A binder to this site on an endonuclease from the Parcubacteria group has to cover a small nonpolar patch surrounded by charge. Arginines and lysines dominate the border, but acidic side chains lie among them, so burying greasy surface must be reconciled with satisfying neighbors of both signs. The starting binder is a helical miniprotein of 93 residues.

Target sequence: MDSIYLLISETGDKTYIGFTNDIRERIKKHKDQHVKSTKYFGKFRCFIIENIDNIREARIREKYWKSCVGRKKLKYLFNHGPIV

Starting binder sequence: QKELLKKANNLDFYFFDKDEEEEEAKDIEFNVMEAIEKGDAESFEKAFKKFKKLAKKYAKSRKKISKEDKKSIKKDIKIFASILKEMRKRQSQ

Modelled complex:
Amino acid sequence: MDSIYLLISETGDKTYIGFTNDIRERIKKHKDQHVKSTKYFGKFRCFIIENIDNIREARIREKYWKSCVGRKKLKYLFNHGPIV
Amino acid sequence: QKELLKKANNLDFYFFDKDEEEEEAKDIEFNVMEAIEKGDAESFEKAFKKFKKLAKKYAKSRKKISKEDKKSIKKDIKIFASILKEMRKRQSQ
């Protein structure tokens, strides 16, 4: 099972969308500052956006959430919906 | 095979810092995982070749790459080679 996840800095001003088959291992990489895109986030929270069993579909969905349209939807969901 | 997927989790694709390099690295990561799940050594080797090209491009586009980045690239090449060898052994049996 593969997960598409969202990292949000504690201040809320920085976001990152990623993909992993091992969320614990990936969060550790972010905490250890081994991911350049999030190296300077400081403290952050992690939210699972989707769980997907198909690798090709997971790549398509990851690209969607990183797109302008996907980011707008994430902002809406964060303000009005299930992401806590 | 789950054993090989576990080895692949040690690959580090996260030192690339330009948007297009990061996207290409993610494509390689997805192709690696798919190739392992299907037991497709040829597709895996293709992904490995793409990684080597991307790493060479990364090194050329910068005056100096960090000691950490050099170590990550070297480790990745070893992991790729190890997985490919095992996949071909399993396919030929």
């Amino acid at each position: 099972m593969d997960s598409i996840y969202l990292l949000i800095s504690e201040t809320g001003d920085k976001t990152y969308i990623g993909f992993t088959n091992d969320i614990r291992e990936r969060i550790k990489k972010h905490k250890d500052q081994h991911v350049k895109s999030t190296k300077y986030f400081g403290k952050f929270r992690c939210f699972i956006i989707e769980n997907i069993d198909n690798i090709r579909e997971a790549r398509i969905r990851e690209k969607y959430w990183k797109s302008c349209v996907g980011r707008k939807k994430l902002k809406y969901l964060f303000n009005h919906g299930p992401i806590v | 095979q789950k054993e090989l997927l576990k080895k692949a989790n040690n690959l580090d694709f996260y030192f690339f810092d330009k948007d297009e390099e990061e996207e290409e690295a993610k494509d390689i990561e997805f192709n690696v995982m798919e190739a392992i799940e299907k037991g497709d050594a040829e597709s895996f080797e293709k992904a490995f070749k793409k990684f080597k090209k991307l790493a060479k491009k990364y090194a050329k586009s910068r005056k100096k790459i960090s000691k950490e980045d050099k170590k990550s690239i070297k480790k990745d090449i070893k992991i790729f080679a190890s997985i490919l060898k095992e996949m071909r052994k399993r396919q030929s049996q």

The binder's second helix lies across the target's F19, I55 and A58, while the loop preceding it runs past the target's V35 and K36. All structures and binding effects described here are computed, not measured. Each mutant is compared with the template, the best design up to that point, and mutations always refer to the binder.

## Position 29

E29→D is computed to be unfavorable. In the template, this glutamate on the second helix forms a salt bridge with the target's R26. Aspartate keeps the charge but is one methylene shorter and may not reach as well. The mutant cannot be placed reliably on the target, so that explanation is tentative, and the template is retained.

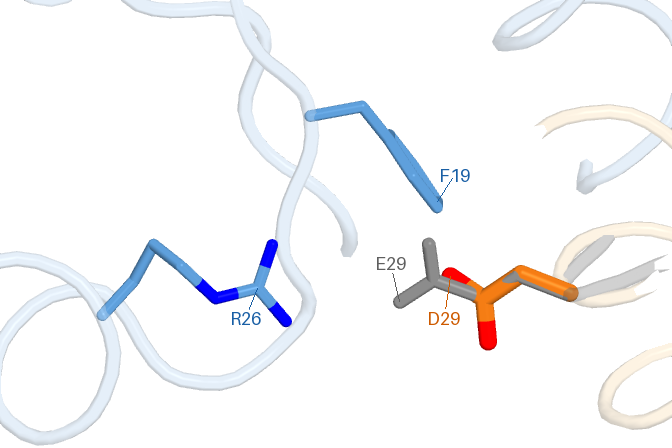
E29→D overlaid on the template's pose near the target's F19 and R26, with the old side chain in gray, the new one in orange and target residues in blue. In every panel, a dashed line is a polar contact in that particular model; the text counts only contacts that most of the models share.

## Positions 30 and 33

With F30→K + M33→R, predicted affinity decreases, and the pair is discarded. Both original side chains rest against the target's F19 and I55, with F30 also reaching A58 and R59, and M33 reaching N21. No dependable binding geometry emerges. Burying positive charges on a nonpolar patch beside an arginine is probably costly, although the two mutations cannot be judged separately.

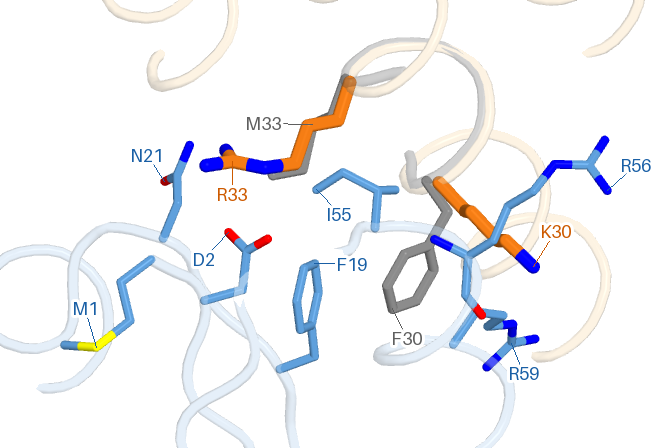
F30→K + M33→R overlaid on the template's pose, with the target's F19, N21, I55, R56 and R59.

## Positions 33 and 69

M33→I + D69→M is predicted to be harmful. It puts a β-branched side chain against the target's F19 and I55 and removes the fourth-helix carboxylate that pairs with the target's K36. Either poorer packing or the missing salt bridge could be responsible, but the modelled complex is too uncertain to tell. Neither mutation is kept.

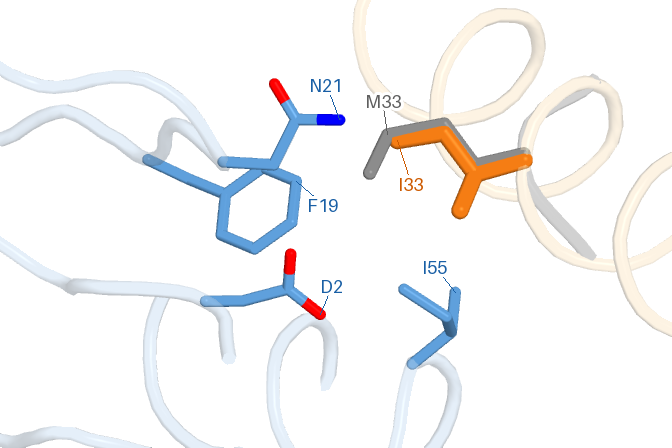
M33→I overlaid on the template's pose beside the target's F19, N21 and I55.

## Position 14

Predicted binding is improved by Y14→D, which enters the template. The loop tyrosine lies against the target's R26 and V35 and hydrogen-bonds to R26. Aspartate preserves the V35 contact and the main-chain hydrogen bond to the target's K36, while forming salt bridges with the target's R26 and K29. An anion seems to suit this basic corner better than a ring, even though the binder's K26 loses its bonds to the target's I17 and E62.

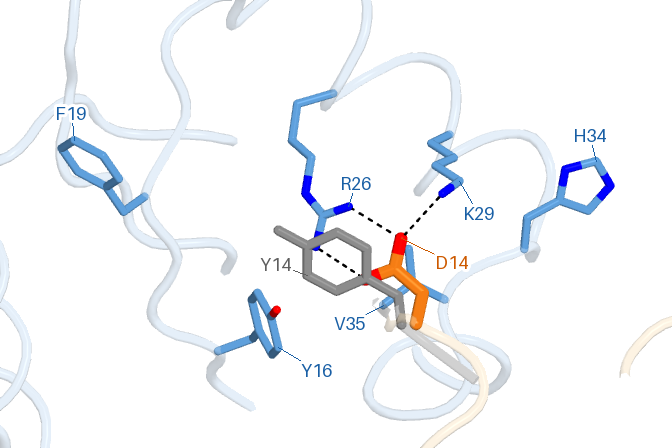
Y14→D among the target's R26, K29, H34 and V35.

## Position 23

E23→Q is predicted to be neutral and is not adopted. This second-helix glutamate pairs with the target's R59 and K66, whereas glutamine makes no lasting contact. The binder's N31 and E34 engage R59 instead, with E34 giving up its salt bridge to the target's R56. This exchange of partners may offset the loss.

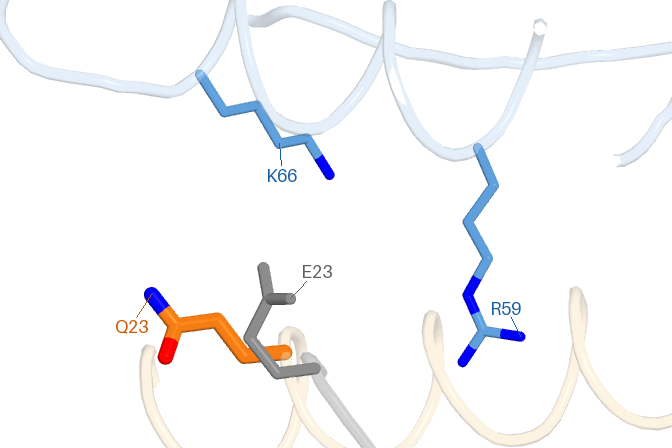
E23→Q beside the target's R59 and K66.

## Positions 15 and 26

Predicted affinity decreases sharply with F15→Y + K26→Y, so the template stands. The binder's F15 lies against the target's K36 and hydrogen-bonds to it through the backbone, while the binder's K26 only grazes the region around the target's Y16, E62 and K66. The mutant has no credible pose. A rigid ring may fit poorly at position 26, though the added hydroxyl at 15 could also contribute.

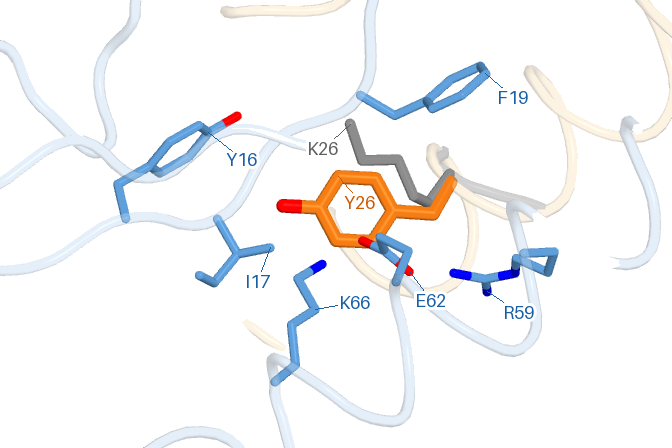
K26→Y overlaid on the template's pose near the target's Y16, I17, E62 and K66.

## Positions 29 and 30

E29→N + F30→Y is computed to be favorable, and both are carried forward. By now the binder's E29 merely brushes the target's F19, and asparagine makes no persistent contact. Tyrosine retains the phenylalanine's packing on the target's F19, I55, A58 and R59, and adds packing and a hydrogen bond with E62. The binder's K26 regains its bonds to the target's I17 backbone and E62, and the binder's E22 hydrogen-bonds to the target's Y16. This comparison alone cannot assign the gain to either mutation.

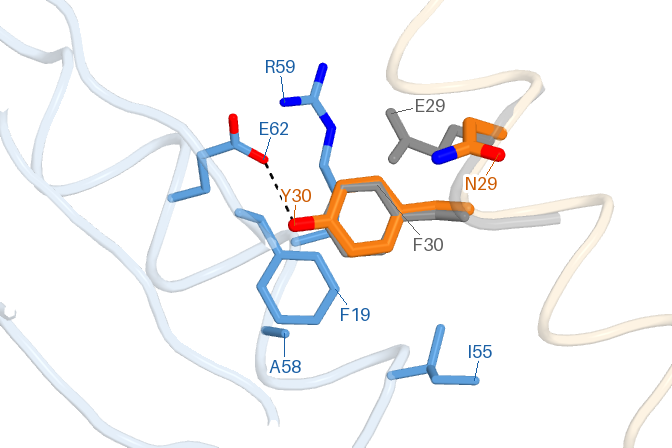
E29→N + F30→Y, with the target's F19, I55, A58, R59 and E62.

## Position 30

The reversion Y30→F leaves predicted binding essentially unchanged, and tyrosine stays. Phenylalanine loses the hydrogen bond to the target's E62 and the contact with I55, but still covers F19, A58, R59 and E62. The hydroxyl therefore appears dispensable. Indirectly, this points to E29→N as a source of the preceding gain, although asparagine has no contact that would explain it.

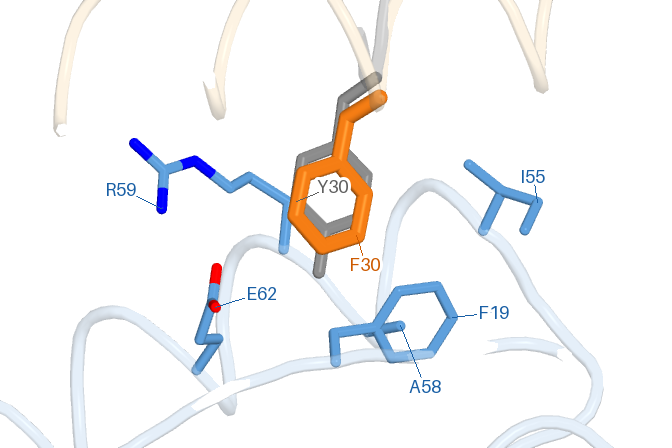
Y30→F against the target's F19, I55, A58, R59 and E62.

## Positions 26 and 37

Predicted binding is reduced by K26→T + E37→Q, and neither is retained. The binder's lysine bridges to the target's E62 and hydrogen-bonds to the I17 backbone, whereas threonine only rests against the target's R59. The bond from the binder's E22 to the target's Y16 also disappears. Glutamine 37 makes fuller contact with the target's I55 than glutamate does, so losing the lysine's reach and charge is the likelier cause.

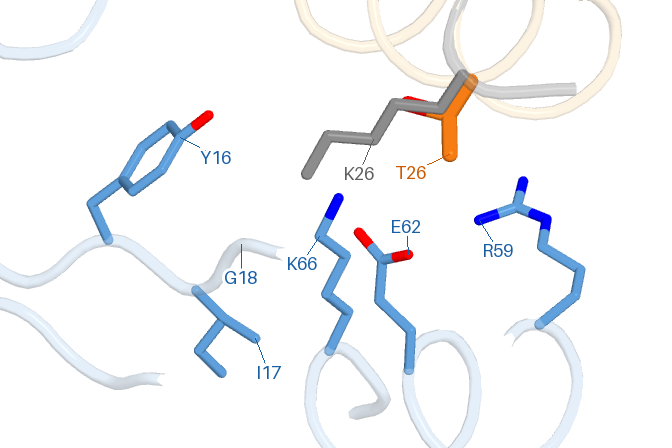
K26→T near the target's I17, R59, E62 and K66.

## Positions 9 and 26

N9→Y + K26→W is predicted to be strongly deleterious and is set aside. It replaces a first-helix asparagine that hydrogen-bonds to the target's N21, along with the lysine that binds the target's I17 and E62. No trustworthy complex is obtained. Bulky rings may be unable to replace these polar contacts, but the blame cannot be divided between them.

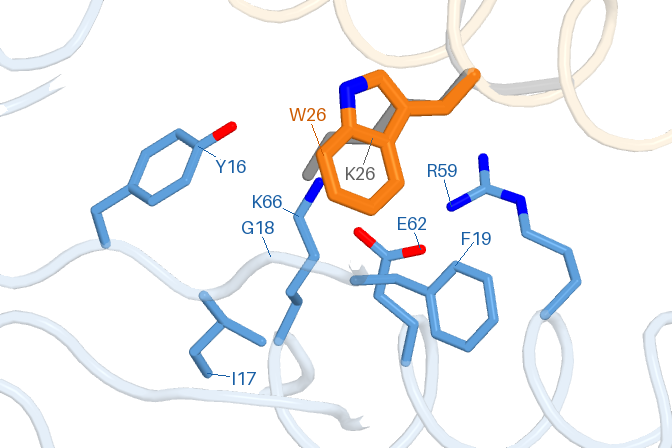
K26→W overlaid on the template's pose near the target's Y16, I17, E62 and K66.

## Position 37

Predicted affinity increases with E37→R, which joins the template. The glutamate, late in the second helix, hardly meets the target's I55, while arginine reaches the target's D2 and forms a salt bridge. The charge reversal probably succeeds because this edge of the site offers an acidic partner. The binder's M33 and E34 also gain packing on the target's N21 and I55, respectively, and its N9 gains a backbone hydrogen bond to the target's K29, although the binder's K26 releases the target's I17.

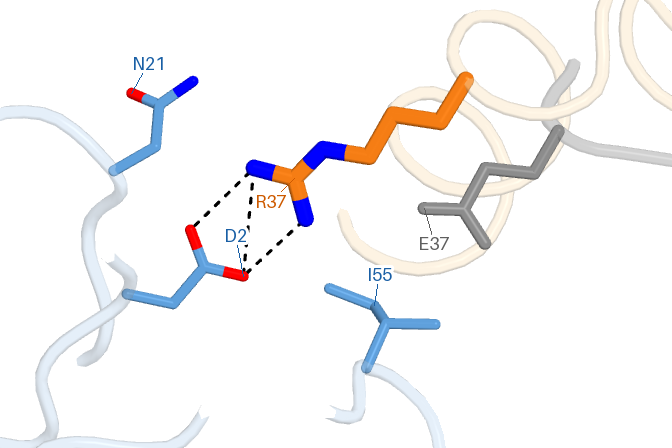
E37→R with the target's D2, N21 and I55.

## Positions 15, 31 and 58

F15→M + N31→D + Y58→F is predicted to be beneficial, and all three are kept. Methionine 15 in the loop and phenylalanine 58 in the third helix only skim the target's K36, giving up the hydrogen bonds their predecessors make to it. Aspartate 31 replaces an unengaged asparagine and pairs with the target's R56, which also gains a backbone hydrogen bond with the binder's Y30. These bonds to R56 may outweigh the losses, but no mutation is tested alone.

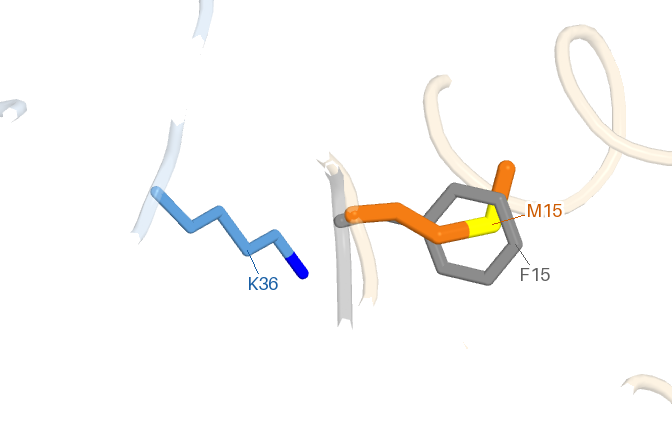
F15→M next to the target's K36.

## Positions 14, 31 and 34

D14→N + D31→P + E34→I is computed to be highly unfavorable, leaving the template as it is. The mutations remove the carboxylate that pairs with the target's R26 and both of those that pair with its R56. Proline within the second helix may also distort the binder's main contact surface. With no reliable pose, lost charge cannot be distinguished from disturbed structure.

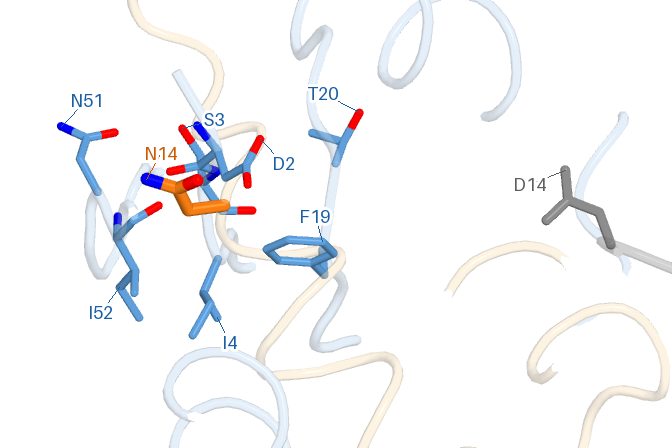
D14→N overlaid on the template's pose, with the target's D2, S3, I4, F19 and T20 among the residues drawn.

## Positions 5 and 33

L5→V + M33→L is predicted to be helpful and becomes the template. Position 5, in the first helix, stays at the fringe of the target's N21 with either side chain. Leucine 33 keeps the packing on the target's F19 and I55 but leaves N21, and may cover the patch with less flexibility to lose than methionine. The contacts do not clearly explain the gain, since the binder's Y30 and D31 lose their bonds to the target's R56 and the binder's K38 now sits near that like charge.

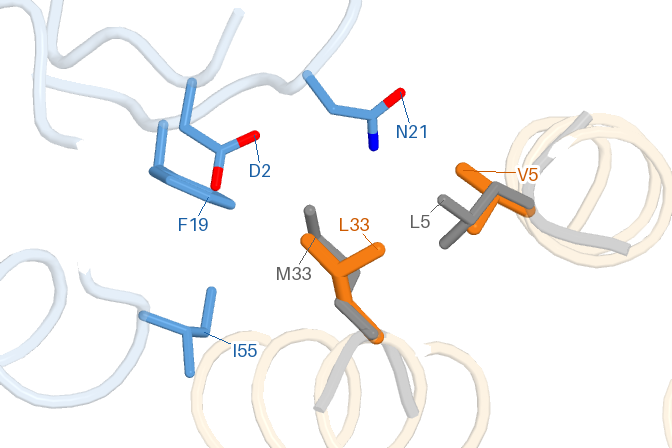
L5→V + M33→L, with the target's D2, F19, N21 and I55.

## Positions 26 and 68

K26→S + E68→K is predicted to be deleterious and is not carried forward. Serine hydrogen-bonds to the target's E62 but lacks the lysine's salt bridge and packing there, as well as its hydrogen bond to the target's Y16. The binder's E23 also loses the target's R59 and K66, although the binder's D31 picks up R59. Position 68, in the fourth helix, has no stable target contact before or after, which makes the shortened side chain at 26 the more plausible cause.

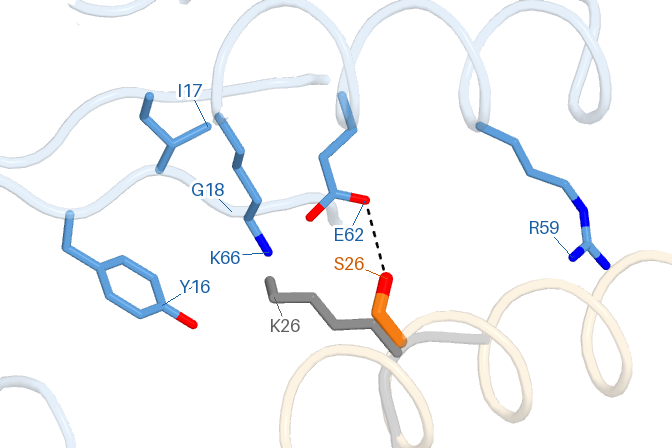
K26→S near the target's Y16, R59, E62 and K66.

## Positions 19 and 81

D19→P + A81→K is predicted to be harmless but brings no gain, so the template is unchanged. Neither position holds a contact with the target in either design. Position 19 lies at the start of the second helix, where proline is generally easier to accommodate, and position 81 is in the fourth helix.

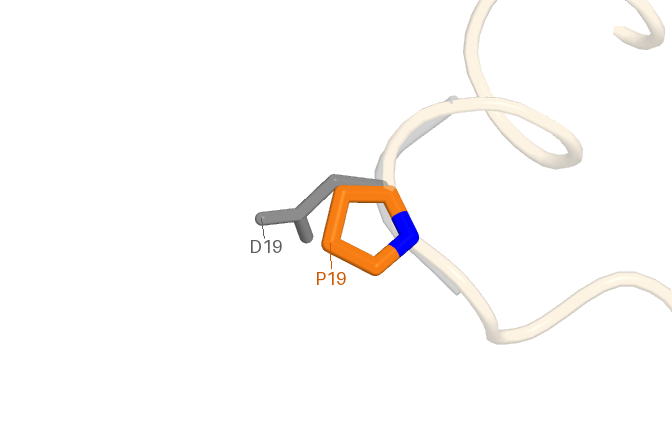
D19→P, with no target residue close enough to be drawn.

## What the target asks of a binder

The best design carries L5→V + Y14→D + F15→M + E29→N + F30→Y + N31→D + M33→L + E37→R + Y58→F. Its interface is modelled with confidence, and its predicted binding is greatly improved over the starting binder.

Final binder sequence: QKELVKKANNLDFDMFDKDEEEEEAKDINYDVLEAIRKGDAESFEKAFKKFKKLAKKFAKSRKKISKEDKKSIKKDIKIFASILKEMRKRQSQ

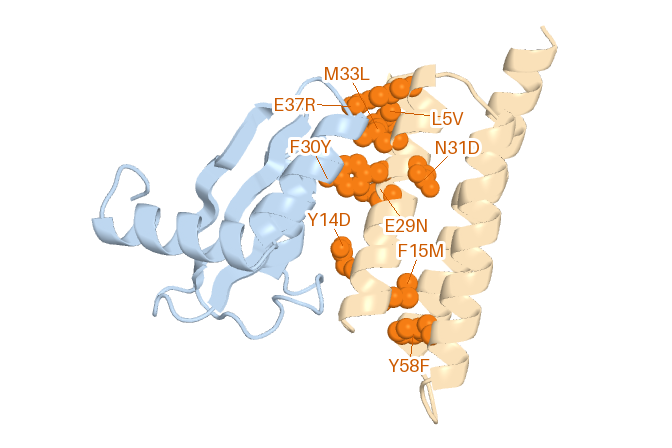
The final complex, with the target in pale blue, the binder in pale orange and side chains that differ from the start as orange spheres.

The predictions favor a nonpolar center on the binder's second helix: tyrosine or phenylalanine at 30 and leucine at 33, covering the target's F19 and I55. Around it, they favor charges matched to local partners. The clearest cases, each tested alone, are aspartate 14 facing the target's R26 and arginine 37 facing its D2. Lysine 26 appears well suited to the target's E62, since every replacement reduces predicted binding, though always alongside another mutation.

The final model also pairs the binder's D27, E34 and D69 with the target's R59, R56 and K36, respectively, and its N9 with the target's N21, but their individual worth is untested. The charge at binder position 23 appears dispensable, and position 29 accepts a neutral amide once aspartate 14 is present. The predictions argue against aspartate at 29 in the starting binder and, on the evidence of combined mutations, against positive charges at 30 and 33, rings or short side chains at 26, and removing the acids at 14, 31 and 34 while placing proline in the middle of the contact helix.